Fitting a nanobody to an AhpD family protein

How can a binder cover oily side chains while satisfying the polar groups beside them? This largely helical site, on an alkylhydroperoxidase-like protein of the AhpD family from the Bacteroidota/Chlorobiota group, mixes aromatic rings with glutamines and charged residues.

Target sequence: MERCEAIRQTVQQKFGFVPQLFEELLRTNPAVAEAYLQAGAALQQGVLSPPEQQIVQLTVAAWNACHYCTAAHGTAALGMGLSPETVDAILEGRLPEDERLALLVEATRAVLERRGWLDEDALQKLEARGLDRAALYEIIALIGVKTITNYINHLAHTPVDEVFRPVTERTAYRRLVESTTV

Starting nanobody: EVQLVESGGGLVQAGGSLRLFCAASGFTVSDSSMSWLRQAPGKRREWVALIFSNDIILYADSVKDRFTISRDNAKNTVSLQMNSLKPEDTAIYFCARLELNGGDPFGISVSYWGQGTQVTVSS

Structure prediction before any mutation:
Amino acid sequence: MERCEAIRQTVQQKFGFVPQLFEELLRTNPAVAEAYLQAGAALQQGVLSPPEQQIVQLTVAAWNACHYCTAAHGTAALGMGLSPETVDAILEGRLPEDERLALLVEATRAVLERRGWLDEDALQKLEARGLDRAALYEIIALIGVKTITNYINHLAHTPVDEVFRPVTERTAYRRLVESTTV
Amino acid sequence: EVQLVESGGGLVQAGGSLRLFCAASGFTVSDSSMSWLRQAPGKRREWVALIFSNDIILYADSVKDRFTISRDNAKNTVSLQMNSLKPEDTAIYFCARLELNGGDPFGISVSYWGQGTQVTVSS
């Protein structure tokens, strides 16, 4: 009871409101809310830059077809100055044109598709393009953390906030939504 | 030290206008993503308007075409022009600085809050 209210206050302060996802978590299993918040806070100390973390999170959200998280992270990416074409490419399963962003997207998808089973040749190719082990482990951590919210949003049917209209009005986003609602 | 100070709130009749100001110190508004939020009694806090550091602007549907967010780089302020005010606009209005961060559930979080300014719209 007191633990749930302390977490609710933290979420409201950090995000400006209590998202429906966190209301569901606090009612059902507050340990999950706490674990997610703590992991997110720790990853702010990582080696990837904020735009790079955003691209990885968007890639995971698109891979898992989370309507809420693709809209949210896509909007944040646009706000960081990442191009609409970059957001569309990721939502459509393509690679962005920027070589560093393409590398991050490729690595994220490889980990997701292979469930972490990357052979030595794959690891060497990533490293040759500038993705070291520290960044790769951070990608794996971001996959885990974002999957928590992606899968729970699927079960909770979390409505997408209107503030994310820049992404929800995009053709790439509508196609993603249509492919998962039929 | 980062500080955000809101002003310009007050009592106004429905159909009237108010202009809110947010004076920032400790950082440069033109390089930051900023937002106005509001909280009506007994309601959840909600985003009203958002301006990213690259000047992309977003409004909640409930205020679109009535409210205008802008920044004044010379004064290091963000303002919210509120026209055609309705009783449902009654709330405490907060200025906030945003962080764009992949570690957060939405990729966006609030790094600093103002104390808020009360807007009351009478019928």
């Amino acid at each position: 009871m007191e633990r749930c209210e302390a977490i609710r206050q933290t979420v409201q302060q950090k995000f400006g409101f209590v998202p429906q996802l966190f209301e569901e978590l606090l009612r059902t299993n507050p340990a999950v809310a706490e674990a997610y918040l703590q992991a997110g806070a720790a990853l702010q100390q990582g080696v990837l830059s904020p735009p790079e973390q955003q691209i990885v999170q968007l890639t995971v959200a698109a891979w898992n077809a989370c309507h809420y998280c693709t809209a949210a992270h896509g909007t944040a990416a646009l706000g960081m100055g990442l191009s609409p074409e970059t957001v569309d490419a990721i939502l459509e399963g393509r690679l962005p044109e920027d070589e560093r962003l393409a590398l991050l997207v490729e690595a994220t998808r490889a980990v997701l598709e292979r469930r972490g089973w990357l052979d030595e040749d794959a690891l060497q190719k990533l490293e040759a393009r500038g993705l070291d082990r520290a960044a790769l482990y951070e990608i794996i951590a971001l996959i885990g953390v974002k999957t928590i919210t992606n899968y729970i949003n699927h079960l909770a049917h979390t409505p997408v906030d209107e503030v994310f209209r820049p992404v929800t009005e995009r053709t790439a986003y509508r196609r993603l939504v249509e492919s998962t609602t039929v | 030290e980062v500080q955000l100070v809101e002003s310009g709130g007050g009592l106004v009749q429905a159909g009237g206008s108010l202009r809110l100001f947010c004076a920032a110190s400790g950082f440069t508004v033109s390089d930051s993503s900023m937002s106005w939020l509001r909280q009506a009694p007994g309601k959840r806090r909600e985003w009203v308007a958002l301006i990213f550091s690259n000047d992309i602007i977003l409004y909640a549907d409930s205020v679109k075409d009535r409210f205008t967010i802008s920044r004044d780089n010379a004064k290091n302020t963000v303002s919210l022009q509120m026209n055609s005010l309705k009783p449902e606009d009654t709330a405490i209005y907060f200025c906030a600085r945003l962080e764009l961060n992949g570690g957060d559930p939405f990729g966006i979080s609030v790094s600093y809050w103002g104390q808020g300014t009360q807007v009351t719209v009478s019928s």

All structures and binding effects here are computed, not measured. Numbering is sequential along each chain. Changed residues belong to the nanobody, and their contact partners to the target.

1. What follows from p.Phe52Ile, p.Gly102Trp and p.Gly103Leu? Phe52 in CDR2 rests on target Thr75 and Gly79. In CDR3, the Gly102 backbone hydrogen-bonds to Gln57, while Gly103 grazes Gly40, Gln53 and Gln57. The trio is predicted to weaken binding greatly. No reliable pose emerges, so crowding at the former glycines is only a guess.

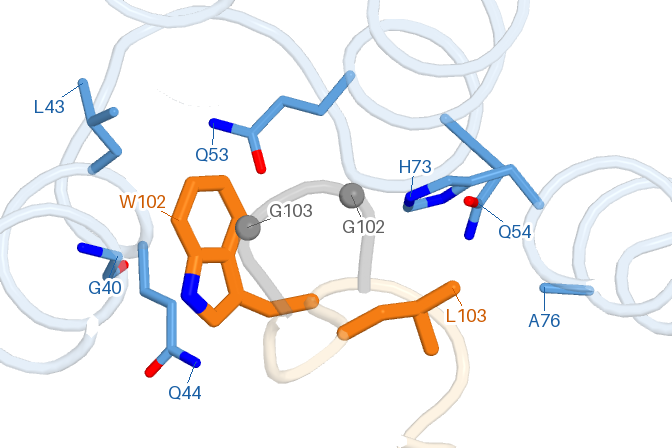
Changes p.Gly102Trp and p.Gly103Leu overlaid on the earlier pose near target Gly40 and Gln53, with old side chains gray, new ones orange and target residues blue. The close-ups each come from a single predicted structure, whose polar contacts are dashed; the text follows the consensus of the predictions, so the two can differ.

2. How do p.Pro105Phe and p.Ser109Thr fare? Pro105 touches target Phe15, Phe22 and Tyr36, and Ser109 meets Lys14 and Phe15. The pair is predicted to strengthen binding and enters the working design. Phe105 additionally reaches Pro19, Leu21 and Tyr68, while Thr109 keeps serine's partners. Fuller hydrophobic burial probably helps, though neither change is tested alone.

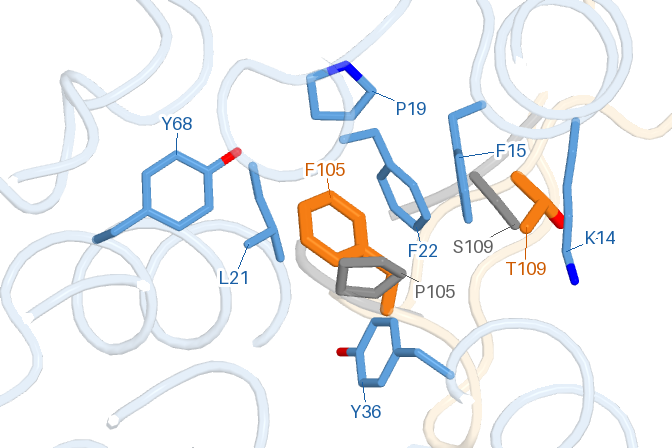
Changes p.Pro105Phe and p.Ser109Thr among target Lys14, Phe15, Phe22 and Tyr36.

3. What does p.Gly102His do, where glycine's backbone bonds to target Gln57? Binding becomes much less likely, by the model. Histidine leans on Gln44 and Pro50, but the bond disappears, as does one from nanobody Phe105 to target Lys146. A side chain here seems to displace the loop.

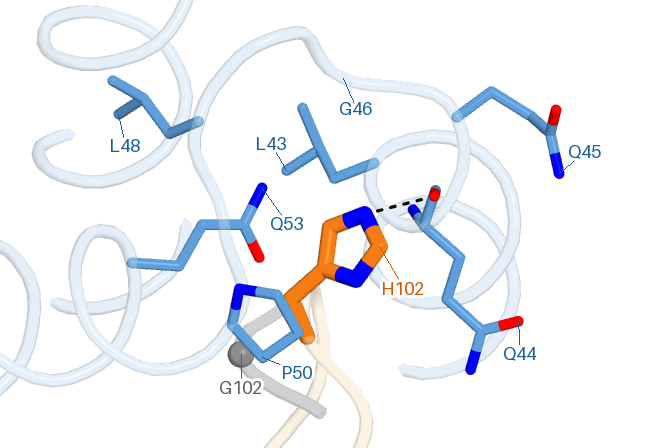
Change p.Gly102His beside target Gln44 and Pro50.

4. What about p.Ile56Arg with p.Val110Ile? Ile56 lies against target Leu78, and Val110 pairs backbone to backbone with Lys14. Predicted binding diminishes sharply. Arg56 only brushes Leu78, while Ile110 bonds to Phe15 instead and touches Phe17 and Val163. Either lost packing or altered backbone pairing could be responsible.

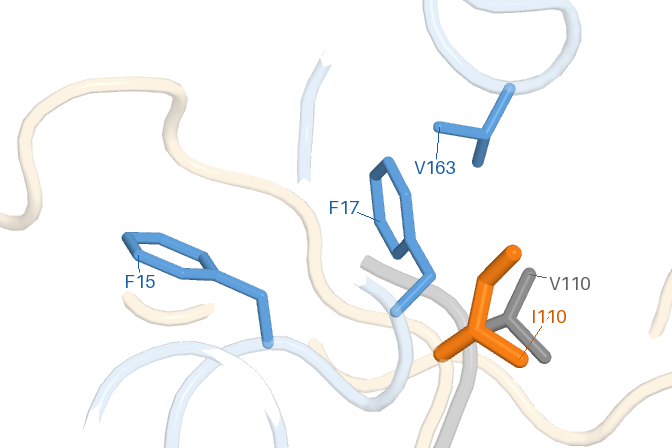
Change p.Val110Ile near target Phe15, Phe17 and Val163, with the old binder overlaid on the new pose.

5. Where do p.Phe106Ser and p.Ile108Val lead? Phe106 sits among target Phe15, Ala72 and Phe164, and Ile108 against Ala76. This step is predicted to be very harmful. Ser106 retains only Phe15, although Val108 adds Thr75 and Phe164. Removing the ring plausibly leaves a hydrophobic hollow unfilled, but valine's share is unknown.

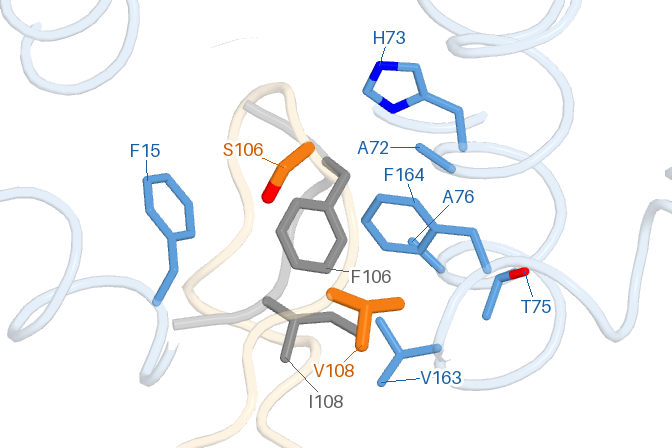
Changes p.Phe106Ser and p.Ile108Val near target Phe15, Ala76 and Phe164.

6. What comes of p.Phe52Leu, p.Leu58Ile and p.Leu100Ile, whose original residues touch target Gly79, Pro166 and Met80 respectively? Together they are predicted to weaken binding. Those contacts persist and others form, but nanobody Phe106 and Trp113 lose hydrogen bonds to target Gln54 and Gln13. Even conservative changes in shape may disturb distant contacts.

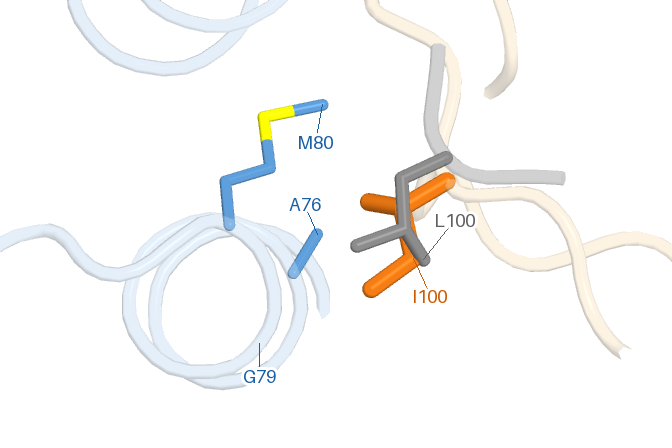
Change p.Leu100Ile beside target Ala76, Gly79 and Met80.

7. How does p.Val110Phe play out, given valine's backbone bond to target Lys14? The model makes this variant far less likely to bind. The ring finds Val163, the pose shifts and the bond is lost, suggesting that this much bulk is incompatible with the backbone pairing.

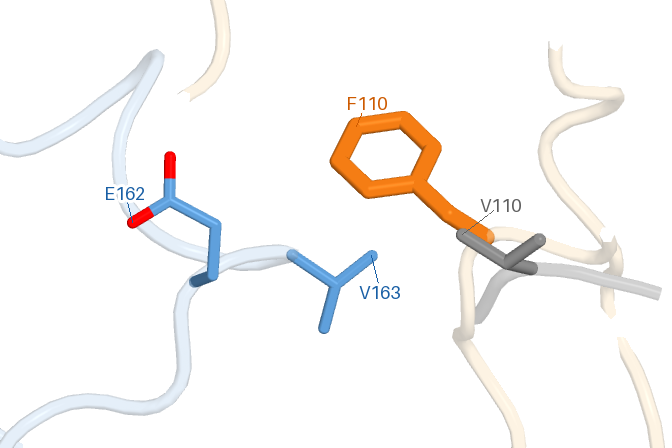
Change p.Val110Phe near target Glu162 and Val163, with the old binder overlaid on the new pose.

8. What happens with p.Gly102Ile, at the glycine bonded to target Gln57? Binding is predicted to diminish greatly. Isoleucine touches Gln44, Pro50 and Gln53, and its backbone bonds to Gln44 instead. As with histidine, added packing apparently cannot replace glycine's close approach.

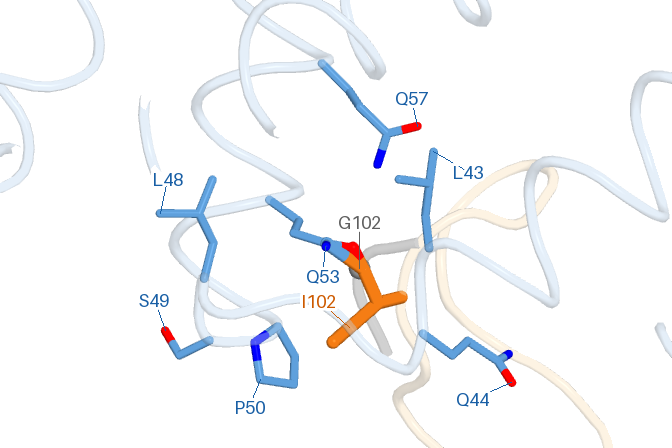
Change p.Gly102Ile among target Gln44, Pro50, Gln53 and Gln57.

9. What do p.Asn54Gln, p.Phe105Trp and p.Val110Pro do together? Asn54 bonds to the backbone of target Leu78, Phe105 fills the patch around Phe22, and Val110 pairs with Lys14. They are predicted to be very harmful. In a shifted pose, Gln54 adds a bond to Leu82, Trp105 loses Pro19, Leu21 and Tyr68, and Pro110 has no lasting partner. Proline's lack of a backbone NH is one possible cause.

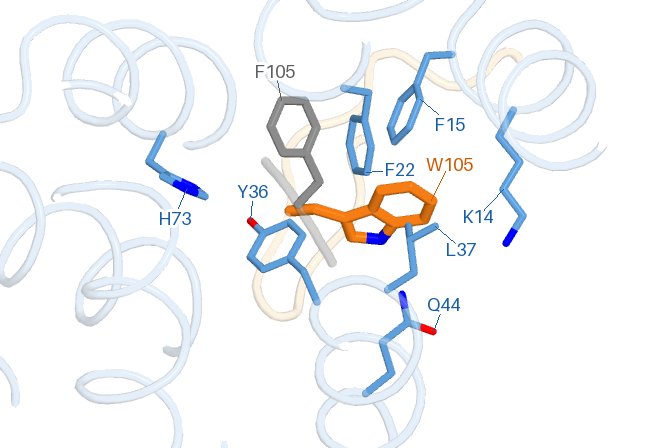
Change p.Phe105Trp near target Phe15, Phe22 and Tyr36.

10. What is the effect of p.Phe106Leu, replacing the ring against target Phe15, Ala72 and Phe164? It is predicted to be harmless but offers no clear gain, so phenylalanine stays. Leucine contacts Phe15, Phe17 and Tyr68, suggesting that hydrophobic bulk matters more here than aromaticity.

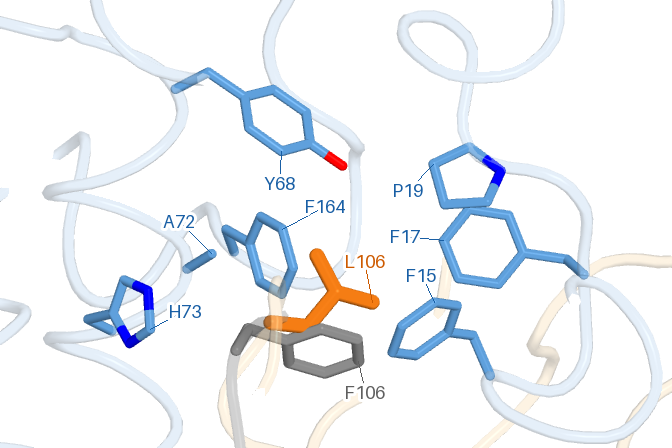
Change p.Phe106Leu among target Phe15, Phe17 and Tyr68.

11. How about p.Ile56Trp and p.Gly102Leu, at positions touching target Leu78 and Gln57 respectively? Modelled binding weakens severely. The pose is too uncertain to interpret, though the result agrees with the earlier replacements of Gly102.

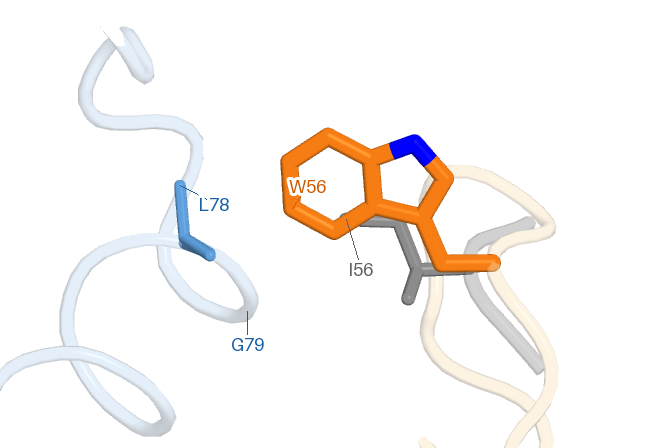
Change p.Ile56Trp overlaid on the earlier pose near target Leu78 and Gly79.

12. What results from p.Gly102Ala with p.Phe105Leu? Gly102 bonds to target Gln57, while Phe105 spans the patch from Phe15 to Tyr68. The pair is predicted to diminish binding. Ala102 loses its bond and merely skims Gln44. Leu105 gives up Tyr68 and backbone bonds to Tyr36 and Lys146. Even a methyl group may be excessive at 102, but either change could contribute.

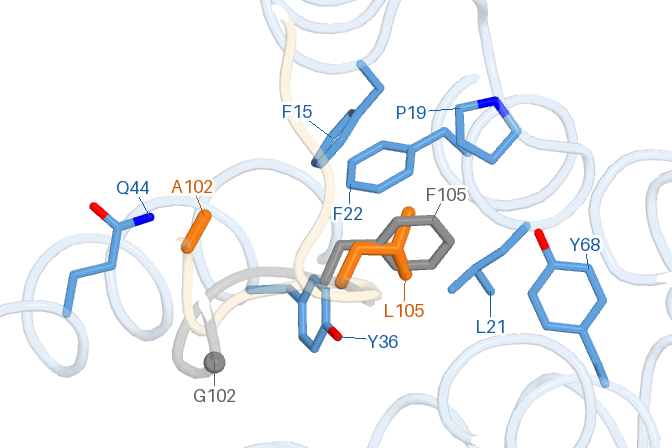
Changes p.Gly102Ala and p.Phe105Leu near target Phe22, Tyr36 and Gln44.

13. Where do p.Asn101His, p.Gly102Asn and p.Val110Glu take the design? The original residues hydrogen-bond to target Gln44, Gln57 and Lys14 respectively. By the model, binding is far less likely. No dependable pose explains why, although two of these positions have already been sensitive to single changes.

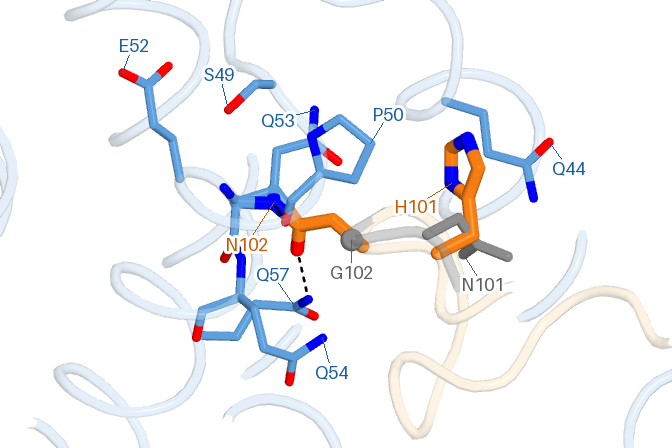
Changes p.Asn101His and p.Gly102Asn near target Gln44, Gln53 and Gln57.

14. What does p.Gly103Thr bring, where glycine's backbone now bonds to target Gln53? It is predicted to boost binding greatly and joins the working design. Threonine hydrogen-bonds to the backbones of Gly40 and Gln44 and nestles against Gly40, Leu43 and Gln53. Its hydroxyl and methyl groups appear to suit a small, partly polar niche.

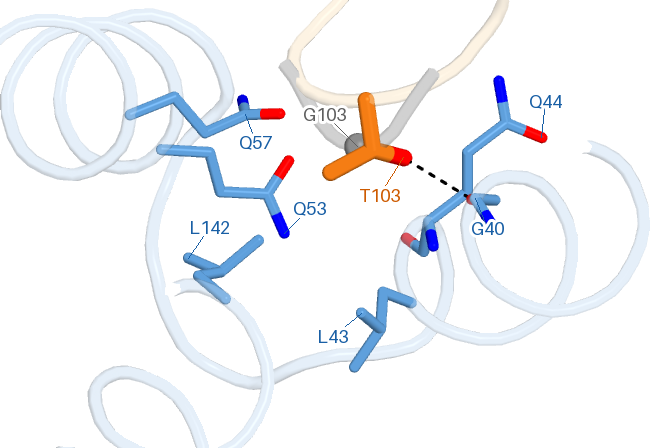
Change p.Gly103Thr among target Gly40, Leu43, Gln44 and Gln53.

15. How do p.Ile57Thr, p.Leu58Ala and p.Asp104Glu compare? Ile57 has no consistent partner, Leu58 touches target Val163 and Pro166, and Asp104 meets Gln44 and forms a salt bridge with Lys14. The set is predicted to be helpful and is kept. Thr57 stays out of contact, Ala58 retains Pro166, and Glu104 lies against Ala41 and Gln44 without the salt bridge. These contacts do not readily explain the gain.

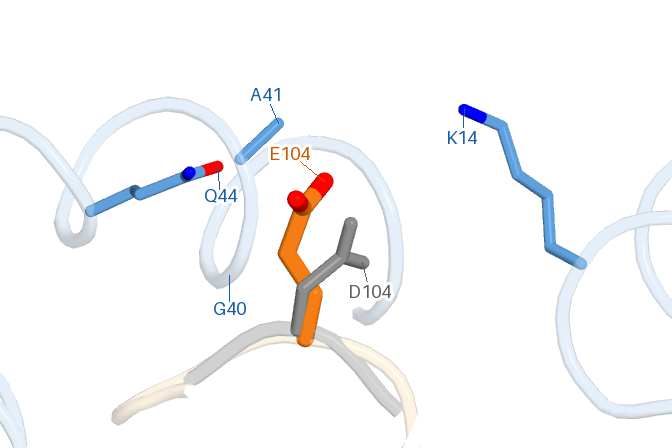
Change p.Asp104Glu near target Lys14, Ala41 and Gln44.

16. What follows from p.Leu100Tyr, p.Thr103His and p.Phe106Asn? Leu100 covers target Gly79 and Met80, Thr103 bonds to Gly40 and Gln44, and Phe106 now fills the cluster around Phe22 and Tyr68. Binding is predicted to weaken greatly. Tyr100 adds Ala76, His103 bonds to Leu43 and Gln53 instead, and Asn106 bonds to Tyr36 and Lys146. These polar contacts probably cannot repay the lost hydrophobic packing, though the three effects are not separated.

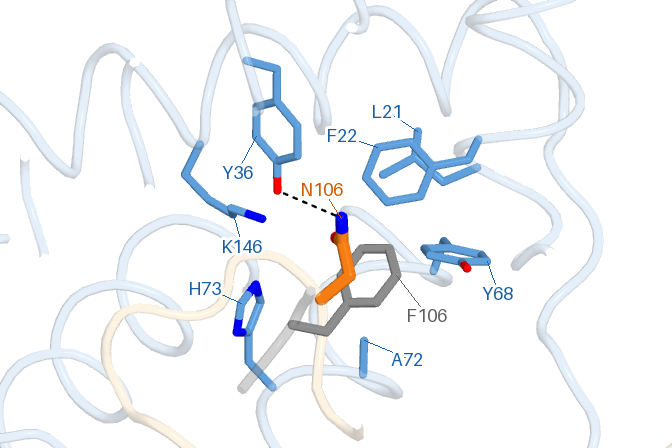
Change p.Phe106Asn near target Phe22, Tyr36, Tyr68 and Lys146.

The best design comes from step 15 and is predicted to bind far better than the start. It carries p.Ile57Thr, p.Leu58Ala, p.Gly103Thr, p.Asp104Glu, p.Pro105Phe and p.Ser109Thr.

Final sequence: EVQLVESGGGLVQAGGSLRLFCAASGFTVSDSSMSWLRQAPGKRREWVALIFSNDITAYADSVKDRFTISRDNAKNTVSLQMNSLKPEDTAIYFCARLELNGTEFFGITVSYWGQGTQVTVSS

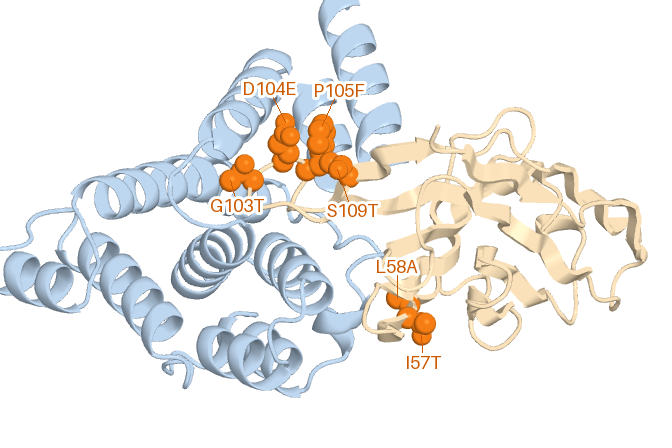
The final complex, with the target pale blue, the nanobody pale orange and side chains that differ from the start as orange spheres.

The predictions favor a CDR3 that combines close backbone contacts with hydrophobic filling. Gly102 bonds to target Gln54 and Gln57, while the small, hydroxyl-bearing Thr103 supplies the only gain traced to a single change. Phe105 ends up against target Val11, Lys14, Phe15 and Leu37, with Phe106 occupying the neighboring aromatic cluster, at a position where leucine is also tolerated in an earlier design. Val110 pairs with the backbone of target Lys14. Around this core, nanobody Phe52, Ile56 and Leu100 lay nonpolar side chains on the target helix from Thr75 to Met80.

The model disfavors replacing Gly102 or adding a ring at 110. On the weaker evidence of combined changes, it also argues against other replacements of Val110, bulky residues at 103 and small polar ones at 106.